Engineer: What is the target, and where does the binder sit?

Analyst: It is a ParB-like nuclease domain-containing protein from Eubacteriales, possibly one domain of it. The site spans a helix, neighboring strands and a long loop.

Engineer: The target sequence is: MYPFTLQGAMHFARMGLIEAWIHGFLNGPGHNKAFSDGLKLKRRYYVGPMLVELDKLNRCCGPEPGMIYRVDKDGFEGIVNGMIQALRNGWDMPPLIVNYAQGYCEVNDGNHRHEALKRIGVKAYYVIFWTTDPKDYQDLLLIQKGEKALA

The starting design, a 70-residue minibinder, is: MMKFSKEELVKLLKAFMKLSDSISSSSSSSSDDDEYFFLRFLAAELFNLLMYLLVDMSPKERRELAERAQ

Predicted complex (target, then binder):
Amino acid sequence: MYPFTLQGAMHFARMGLIEAWIHGFLNGPGHNKAFSDGLKLKRRYYVGPMLVELDKLNRCCGPEPGMIYRVDKDGFEGIVNGMIQALRNGWDMPPLIVNYAQGYCEVNDGNHRHEALKRIGVKAYYVIFWTTDPKDYQDLLLIQKGEKALA
Amino acid sequence: MMKFSKEELVKLLKAFMKLSDSISSSSSSSSDDDEYFFLRFLAAELFNLLMYLLVDMSPKERRELAERAQ
Repeated sequence: MYPFTLQGAMHFARMGLIEAWIHGFLNGPGHNKAFSDGLKLKRRYYVGPMLVELDKLNRCCGPEPGMIYRVDKDGFEGIVNGMIQALRNGWDMPPLIVNYAQGYCEVNDGNHRHEALKRIGVKAYYVIFWTTDPKDYQDLLLIQKGEKALA
Repeated sequence: MMKFSKEELVKLLKAFMKLSDSISSSSSSSSDDDEYFFLRFLAAELFNLLMYLLVDMSPKERRELAERAQ
């Protein structure tokens, strides 16, 4: 079975192997080796996949003013449009990878996918959170259990 | 492992944004696809470097850095 899908991510998470899945994804179809390398510089905590409202997630990459990584609009639009078509054709899209810190959620991998989902009217999708601070890790565990709401 | 000061990181983010502006100008004013694709290649390389260099900042620190780069 091809592992780099939502179903694959959930399977690896049930086996306690979500960190391995993330690095496999980023070094493979995610095409984000640099982020994978960065994550390995320190111990990180990973929680997910879990369903999260898209409006609780903050993109960091796109053509909009104020983006941390402001990119060319035509290039961004082309990628998003291709993803919309894939989603409409039944793509089992892998979860977004999101940094959680003190109630703030930043999309590190999946900025085009987030936008594609919003444009086709999806309100929530699966996310794997990562964080470095143990206090934020405890927040995420409570959120996963339904004992704390994501701000 | 490379270490950059906050001032150097602001300069790299400014360079990335200027490169993005150049890509937009190339796509709108020219049929020369070689320049467009070369600039996109450079942008992808700089993006990868920035992703690595900024990973240990908090999301708040990354936003603050980006504000300085605007």

How do they meet?

Analyst: Binder helix 1 follows the target loop around Tyr69 and Arg70. Helix 2 covers target Tyr69, Phe35 and Gly38, and helix 3 reaches target Tyr104 and Glu106. Every structure and binding outcome here comes from computation, not measurement.

Engineer: The first candidate is M17N+A43H+V55T. Met17 lies against target Arg70, Ala43 has no steady contact, and Val55 touches target Phe35, Gly38 and Trp130. What happens?

Analyst: Predicted binding is stronger, making this the working design. Asn17 keeps its contact, His43 reaches target Val71, and Thr55 adds target Leu39. Binder Asp56 also gains a salt bridge to target Lys42. Broader coverage may help, though no substitution can be credited alone.

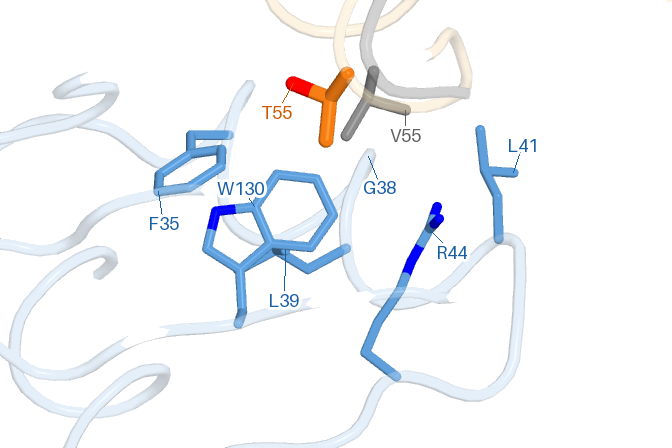
V55T near target Phe35, Gly38, Leu39 and Trp130, with the old side chain gray, the new one orange and target residues blue. In every panel, a dashed line is a polar contact in that particular model; some don't hold up in repeat predictions, and the text doesn't count them.

Engineer: Next is F16N+S20V+M51Y. Phe16 touches target Tyr69, Arg70 and Val71; Ser20 touches Val71 and hydrogen-bonds to Arg70's backbone; Met51 contacts target Ala34, Phe35 and Tyr69.

Analyst: This is predicted to bind more tightly and becomes the working design. Binder Asn16 and His43 now hydrogen-bond to target Arg70's backbone, while Val20 rests on Arg70 and Val71. Tyr51 contacts target Asn32, Phe35 and Tyr69 and hydrogen-bonds to Asn108's backbone. Pairing exposed backbone while maintaining aromatic packing plausibly explains the gain.

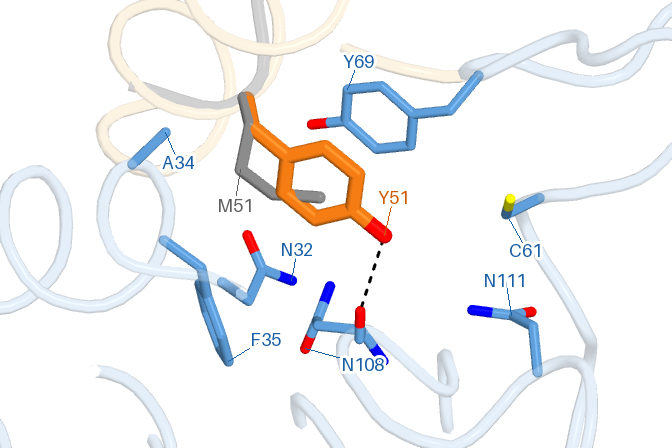
M51Y among target Asn32, Phe35, Tyr69 and Asn108.

Engineer: What about K3R+N48D+D56M? Lys3 has no steady contact, Asn48 touches target Ala34, and Asp56 contacts target Leu41 and pairs with Lys42 and Arg44.

Analyst: Predicted binding is far weaker, with no reliable placement of the binder. Methionine cannot form salt bridges, making D56M a likely contributor.

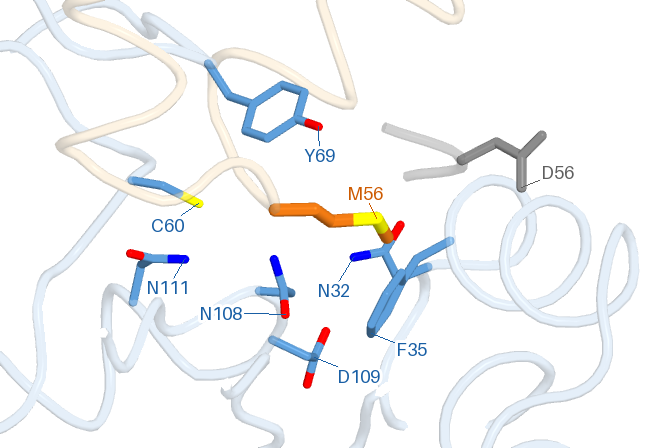
D56M overlaid on the working design's pose, with target Phe35, Tyr69 and Asn108.

Engineer: And S24D+L54M+M57L? Ser24 grazes target Asp72, Leu54 rests on target Tyr69, and Met57 has no steady partner.

Analyst: Predicted binding is essentially unchanged, so the working design stays. Asp24 hydrogen-bonds to target Lys73's backbone, Met54 still covers Tyr69, and Leu57 remains unengaged. Methionine apparently substitutes adequately for leucine's flexible, nonpolar surface.

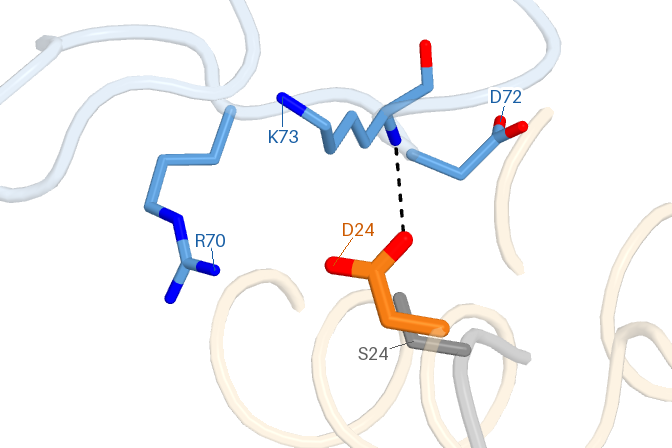
S24D beside target Arg70, Asp72 and Lys73.

Engineer: Consider S24D+N48D+P59I. Ser24 skims target Asp72, Asn48 meets target Ala34, and Pro59 sits against target Asn99, Ala101, Tyr104 and Glu106.

Analyst: The complex is predicted to be about as stable, and nothing carries forward. Asp24 again bonds to target Lys73's backbone, perhaps offset by repulsion from Asp72. Ile59 keeps proline's partners except Ala101, and Asp48 still touches Ala34. Tolerating N48D here strengthens the earlier suspicion of D56M.

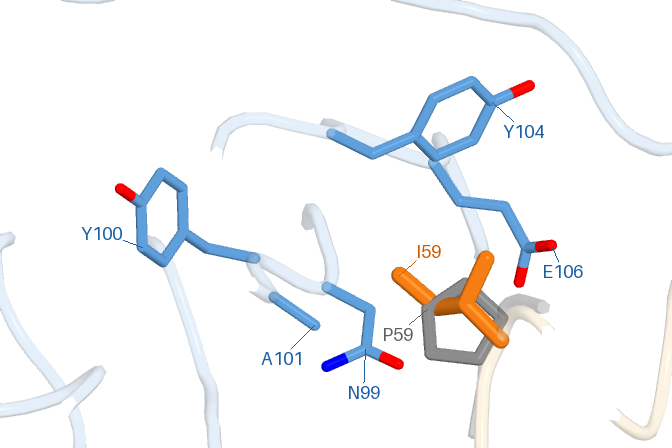
P59I against target Asn99, Ala101, Tyr104 and Glu106.

Engineer: How does L13D+Y51R+R63Y fare? Leu13 brushes target Ile68, Tyr51 lies against target Phe35 and Tyr69, and Arg63 rests on target Tyr104.

Analyst: It is predicted to destabilize the complex severely, leaving the binding pose uncertain. Replacing Tyr51's ring with a charged chain beside target aromatics could be costly, though the other substitutions may contribute.

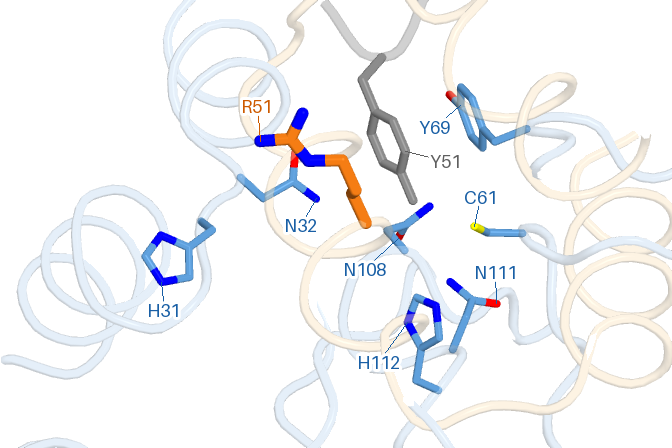
Y51R overlaid on the working design's pose, with target Asn32, Tyr69 and Asn108.

Engineer: Then L50V+Y51H+L54Y. All three original residues touch target Tyr69, and Tyr51 also bonds to target Asn108's backbone.

Analyst: Predicted binding is much weaker. Val50 retains Tyr69, but His51 loses it, Phe35 and the hydrogen bond, while Tyr54 shifts to target Ile68. Uncovering Tyr69 probably hurts, and histidine seems too short to replace tyrosine.

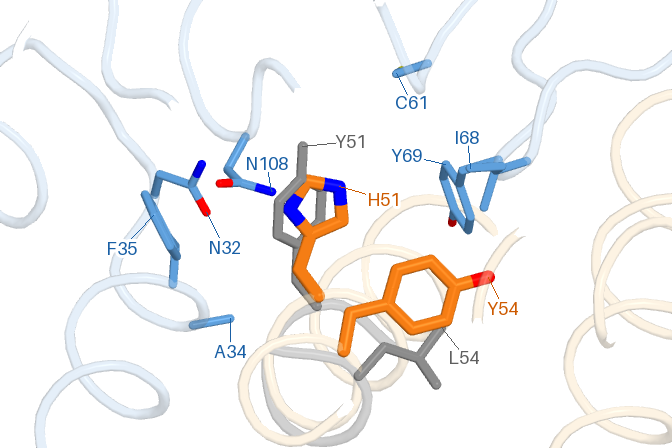
Y51H+L54Y around target Phe35, Ile68, Tyr69 and Asn108.

Engineer: What of D21I+H43R+Y52F? Asp21 forms a salt bridge with target Arg70, His43 bonds to Arg70's backbone and touches Val71, and Tyr52 lies on target Asp37, Gly38 and Leu41.

Analyst: These are predicted to diminish binding greatly, and no trustworthy pose emerges. Removing an acid and adding a positive charge near Arg70 may be responsible. The effect of losing Tyr52's hydroxyl cannot be separated.

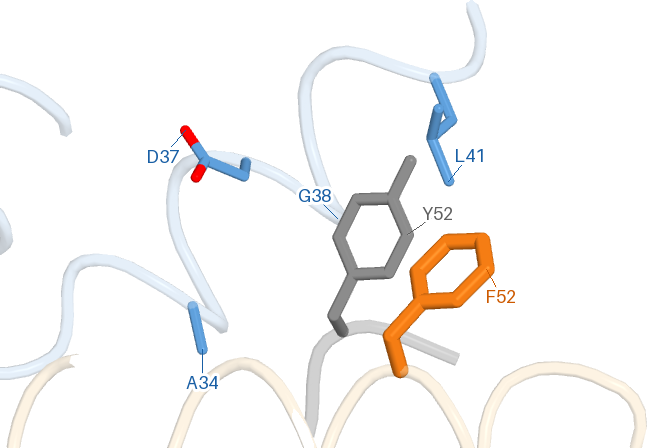
Y52F overlaid on the working design's pose, with target Asp37, Gly38 and Leu41.

Engineer: Take V20R+S24T+R63Q. Val20 contacts target Arg70 and Val71, Ser24 grazes target Asp72, and Arg63 touches target Tyr104.

Analyst: The candidate is predicted to bind far more weakly. Thr24 still only skims Asp72, and Gln63 hydrogen-bonds to Tyr104. Arg20 puts positive charge beside target Arg70, which loses its bonds to binder Asn16 and Asp21, suggesting repulsion and crowding.

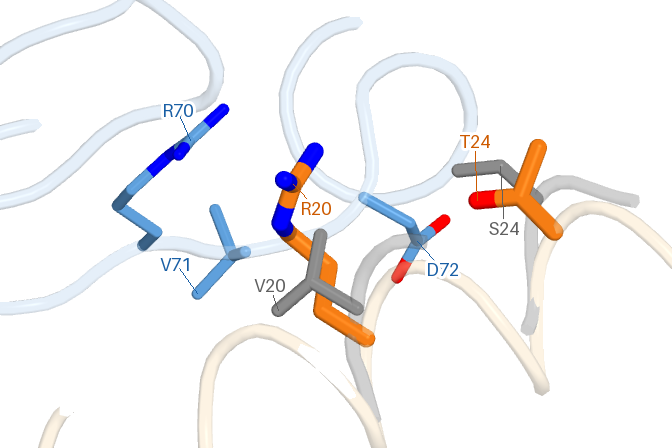
V20R+S24T beside target Arg70, Val71 and Asp72.

Engineer: How about L13N+N16Q+D56K? Leu13 brushes target Ile68, Asn16 bonds to target Arg70's backbone, and Asp56 pairs with target Lys42 and Arg44.

Analyst: Predicted binding is drastically weaker, without a dependable pose. Lys56 would face positive charges, and the longer Gln16 might misplace its hydrogen bond.

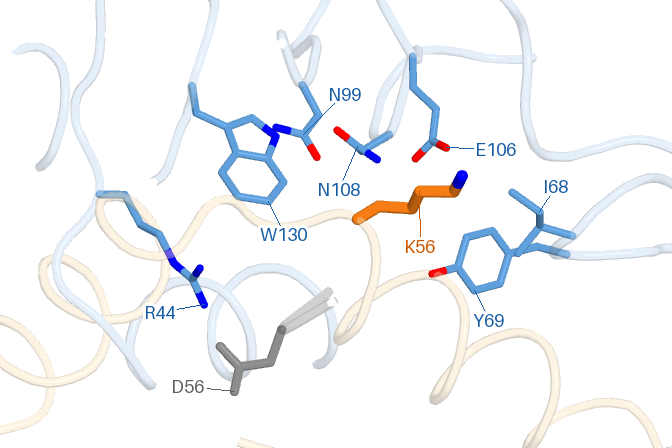
D56K overlaid on the working design's pose, with target Arg44, Glu106 and Trp130.

Engineer: And H43L+L50A+R62L? His43 engages target Arg70 and Val71, and Leu50 covers target Tyr69. Arg62 touches target Ile68, hydrogen-bonds to Asn99 and forms a salt bridge with Glu106.

Analyst: A large destabilization is predicted, and the binder's position is unresolved. Leucine side chains cannot supply those polar bonds, and alanine offers Tyr69 less surface. Any of these could matter.

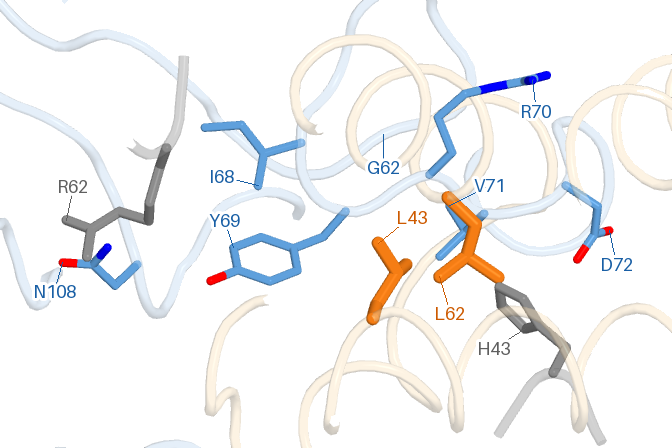
R62L+H43L overlaid on the working design's pose, with target Ile68, Tyr69, Arg70 and Val71.

Engineer: Now V20F+R40T+L50G. Val20 sits on target Arg70 and Val71, Arg40 pairs with target Asp72, and Leu50 contacts target Tyr69.

Analyst: The model predicts much weaker binding and finds no convincing arrangement. Phenylalanine may crowd the loop, threonine cannot keep the salt bridge, and glycine removes packing while possibly loosening helix 2.

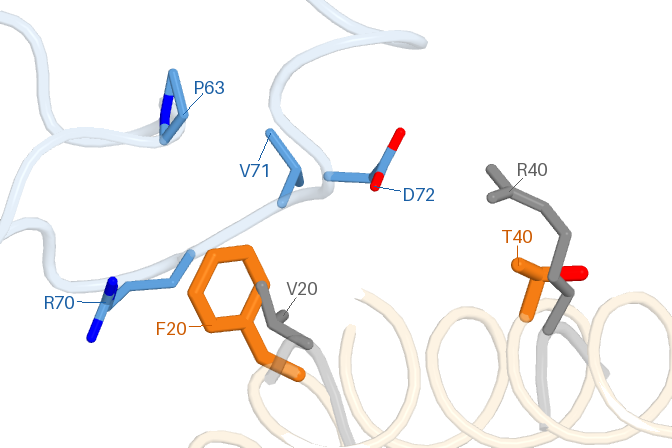
V20F+R40T near target Arg70, Val71 and Asp72.

Engineer: What does N16S+R63A+Q70K do? Asn16 bonds to target Arg70's backbone, Arg63 rests on target Tyr104, and binder Gln70 skims target Pro65 and Gly66.

Analyst: It is predicted to diminish binding. Ser16 has no steady contact, Ala63 only grazes target Ile68, and Lys70 remains peripheral. The shorter side chains at 16 and 63 probably cannot reach their former partners.

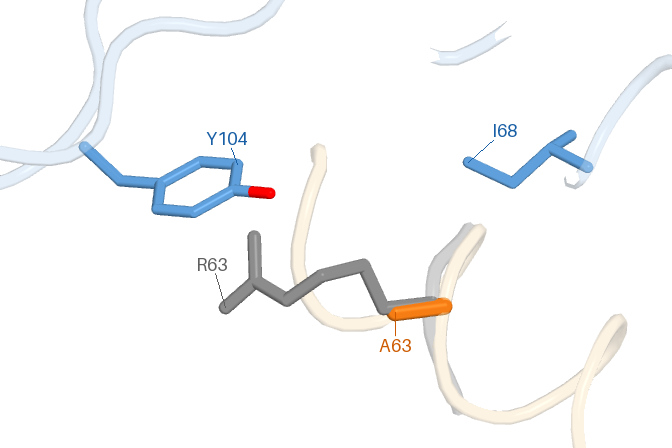
R63A with target Ile68 and Tyr104.

Engineer: Consider I23E+L54V+R62K. Ile23 touches target Asp72, Leu54 covers target Tyr69, and Arg62 engages target Ile68, Asn99 and Glu106.

Analyst: Predicted binding is far weaker, and the pose is doubtful. Glu23 could repel Asp72, and valine is shorter and less suited to helices than leucine. Lysine keeps arginine's charge but may not bridge both polar partners.

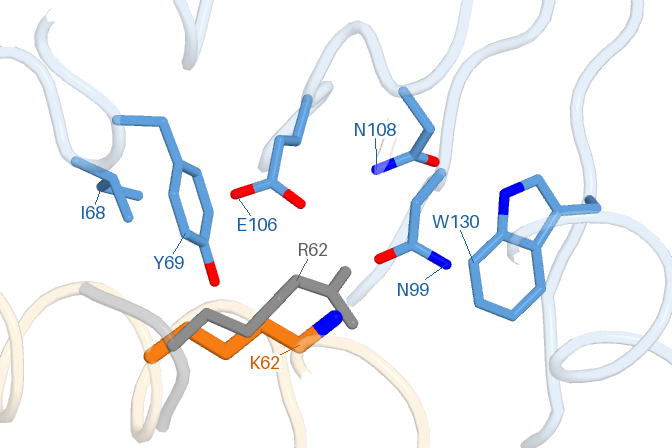
R62K near target Ile68, Asn99 and Glu106.

Engineer: What about T55Y+R63F+A66W? Thr55 nestles against target Phe35, Gly38, Leu39 and Trp130, Arg63 touches target Tyr104, and Ala66 meets target Ile68.

Analyst: These are predicted to destabilize the complex substantially. Tyr55 gains hydrogen bonds to target Gly38, Arg44 and Tyr69, and Trp66 adds target Gly66. However, Phe63 has no steady partner, and binder Asn48 loses target Ala34. The added bulk may shift the helices, though the contacts do not fully explain the drop.

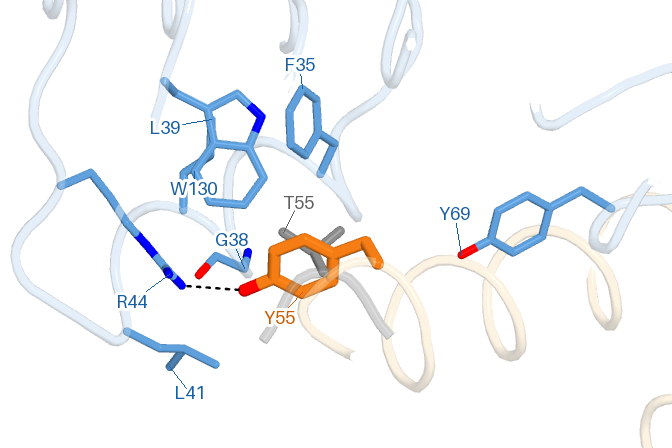
T55Y among target Phe35, Gly38, Arg44 and Trp130.

Engineer: And N17W+N48I+Y51W? Asn17 grazes target Arg70, Asn48 touches target Ala34, and Tyr51 contacts target Asn32, Phe35 and Tyr69 while bonding to Asn108's backbone.

Analyst: This one is predicted to bind more weakly. Trp17 gains contacts, including a hydrogen bond to target Met67's backbone, but Ile48 only skims Ala34. Trp51 preserves the packing without the Asn108 bond, suggesting that tyrosine's hydroxyl matters.

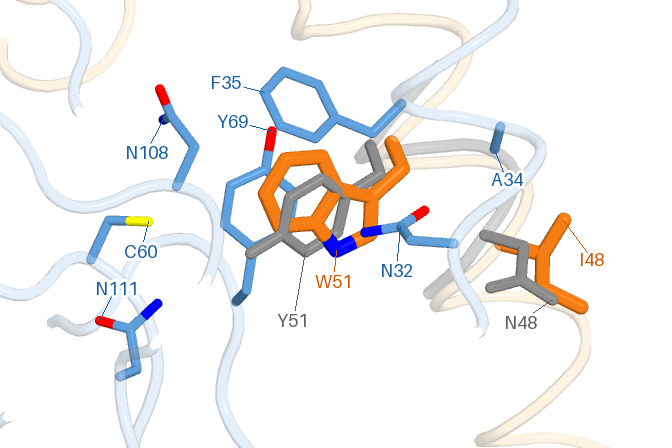
Y51W+N48I near target Ala34, Phe35, Tyr69 and Asn108.

Engineer: How does P59T+R63M+Q70W fare? Pro59 contacts target Asn99, Ala101, Tyr104 and Glu106, Arg63 also touches Tyr104, and binder Gln70 brushes target Pro65 and Gly66.

Analyst: Predicted binding is much weaker, with no credible pose. Changing both residues against Tyr104 may unseat helix 3, though isoleucine's tolerance at 59 shows proline itself is not required.

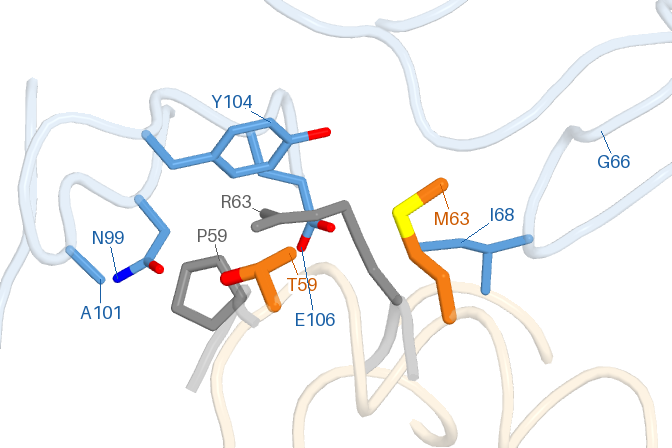
P59T+R63M near target Asn99, Tyr104 and Glu106.

Engineer: Which design is best overall?

Analyst: The second candidate, carrying F16N+M17N+S20V+A43H+M51Y+V55T. It is predicted to bind more tightly than the start, with a confidently modelled interface.

Its sequence is: MMKFSKEELVKLLKANNKLVDSISSSSSSSSDDDEYFFLRFLHAELFNLLYYLLTDMSPKERRELAERAQ

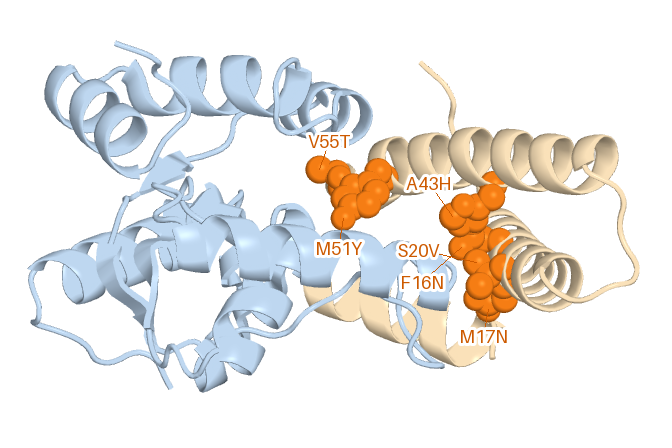
The final complex, with the target pale blue, the binder pale orange and side chains differing from the start as orange spheres.

Engineer: What does this target want from a binder?

Analyst: The predictions favor covering target Tyr69 with binder Phe47, Leu50, Tyr51 and leucine or methionine at 54, with Tyr51 also bonding to target Asn108's backbone. Binder Asn16 and His43 suit target Arg70's backbone. Compact side chains suit 20 and 55, while Tyr52 covers the target helix.

They also favor complementary charges: binder Asp21 for target Arg70, Arg40 for Asp72, Asp56 for Lys42 and Arg44, and Arg62 for Glu106. Target Tyr104 suits a nonpolar residue at 59 alongside Arg63, whose replacements all appear in candidates with weaker predicted binding.

Positions 24, 48 and 57 tolerate some change. The predictions discourage like-charge neighbors, shrinking the residues over target Tyr69, and adding bulk at 20 or 55. Because substitutions come in groups, each individual preference remains an inference.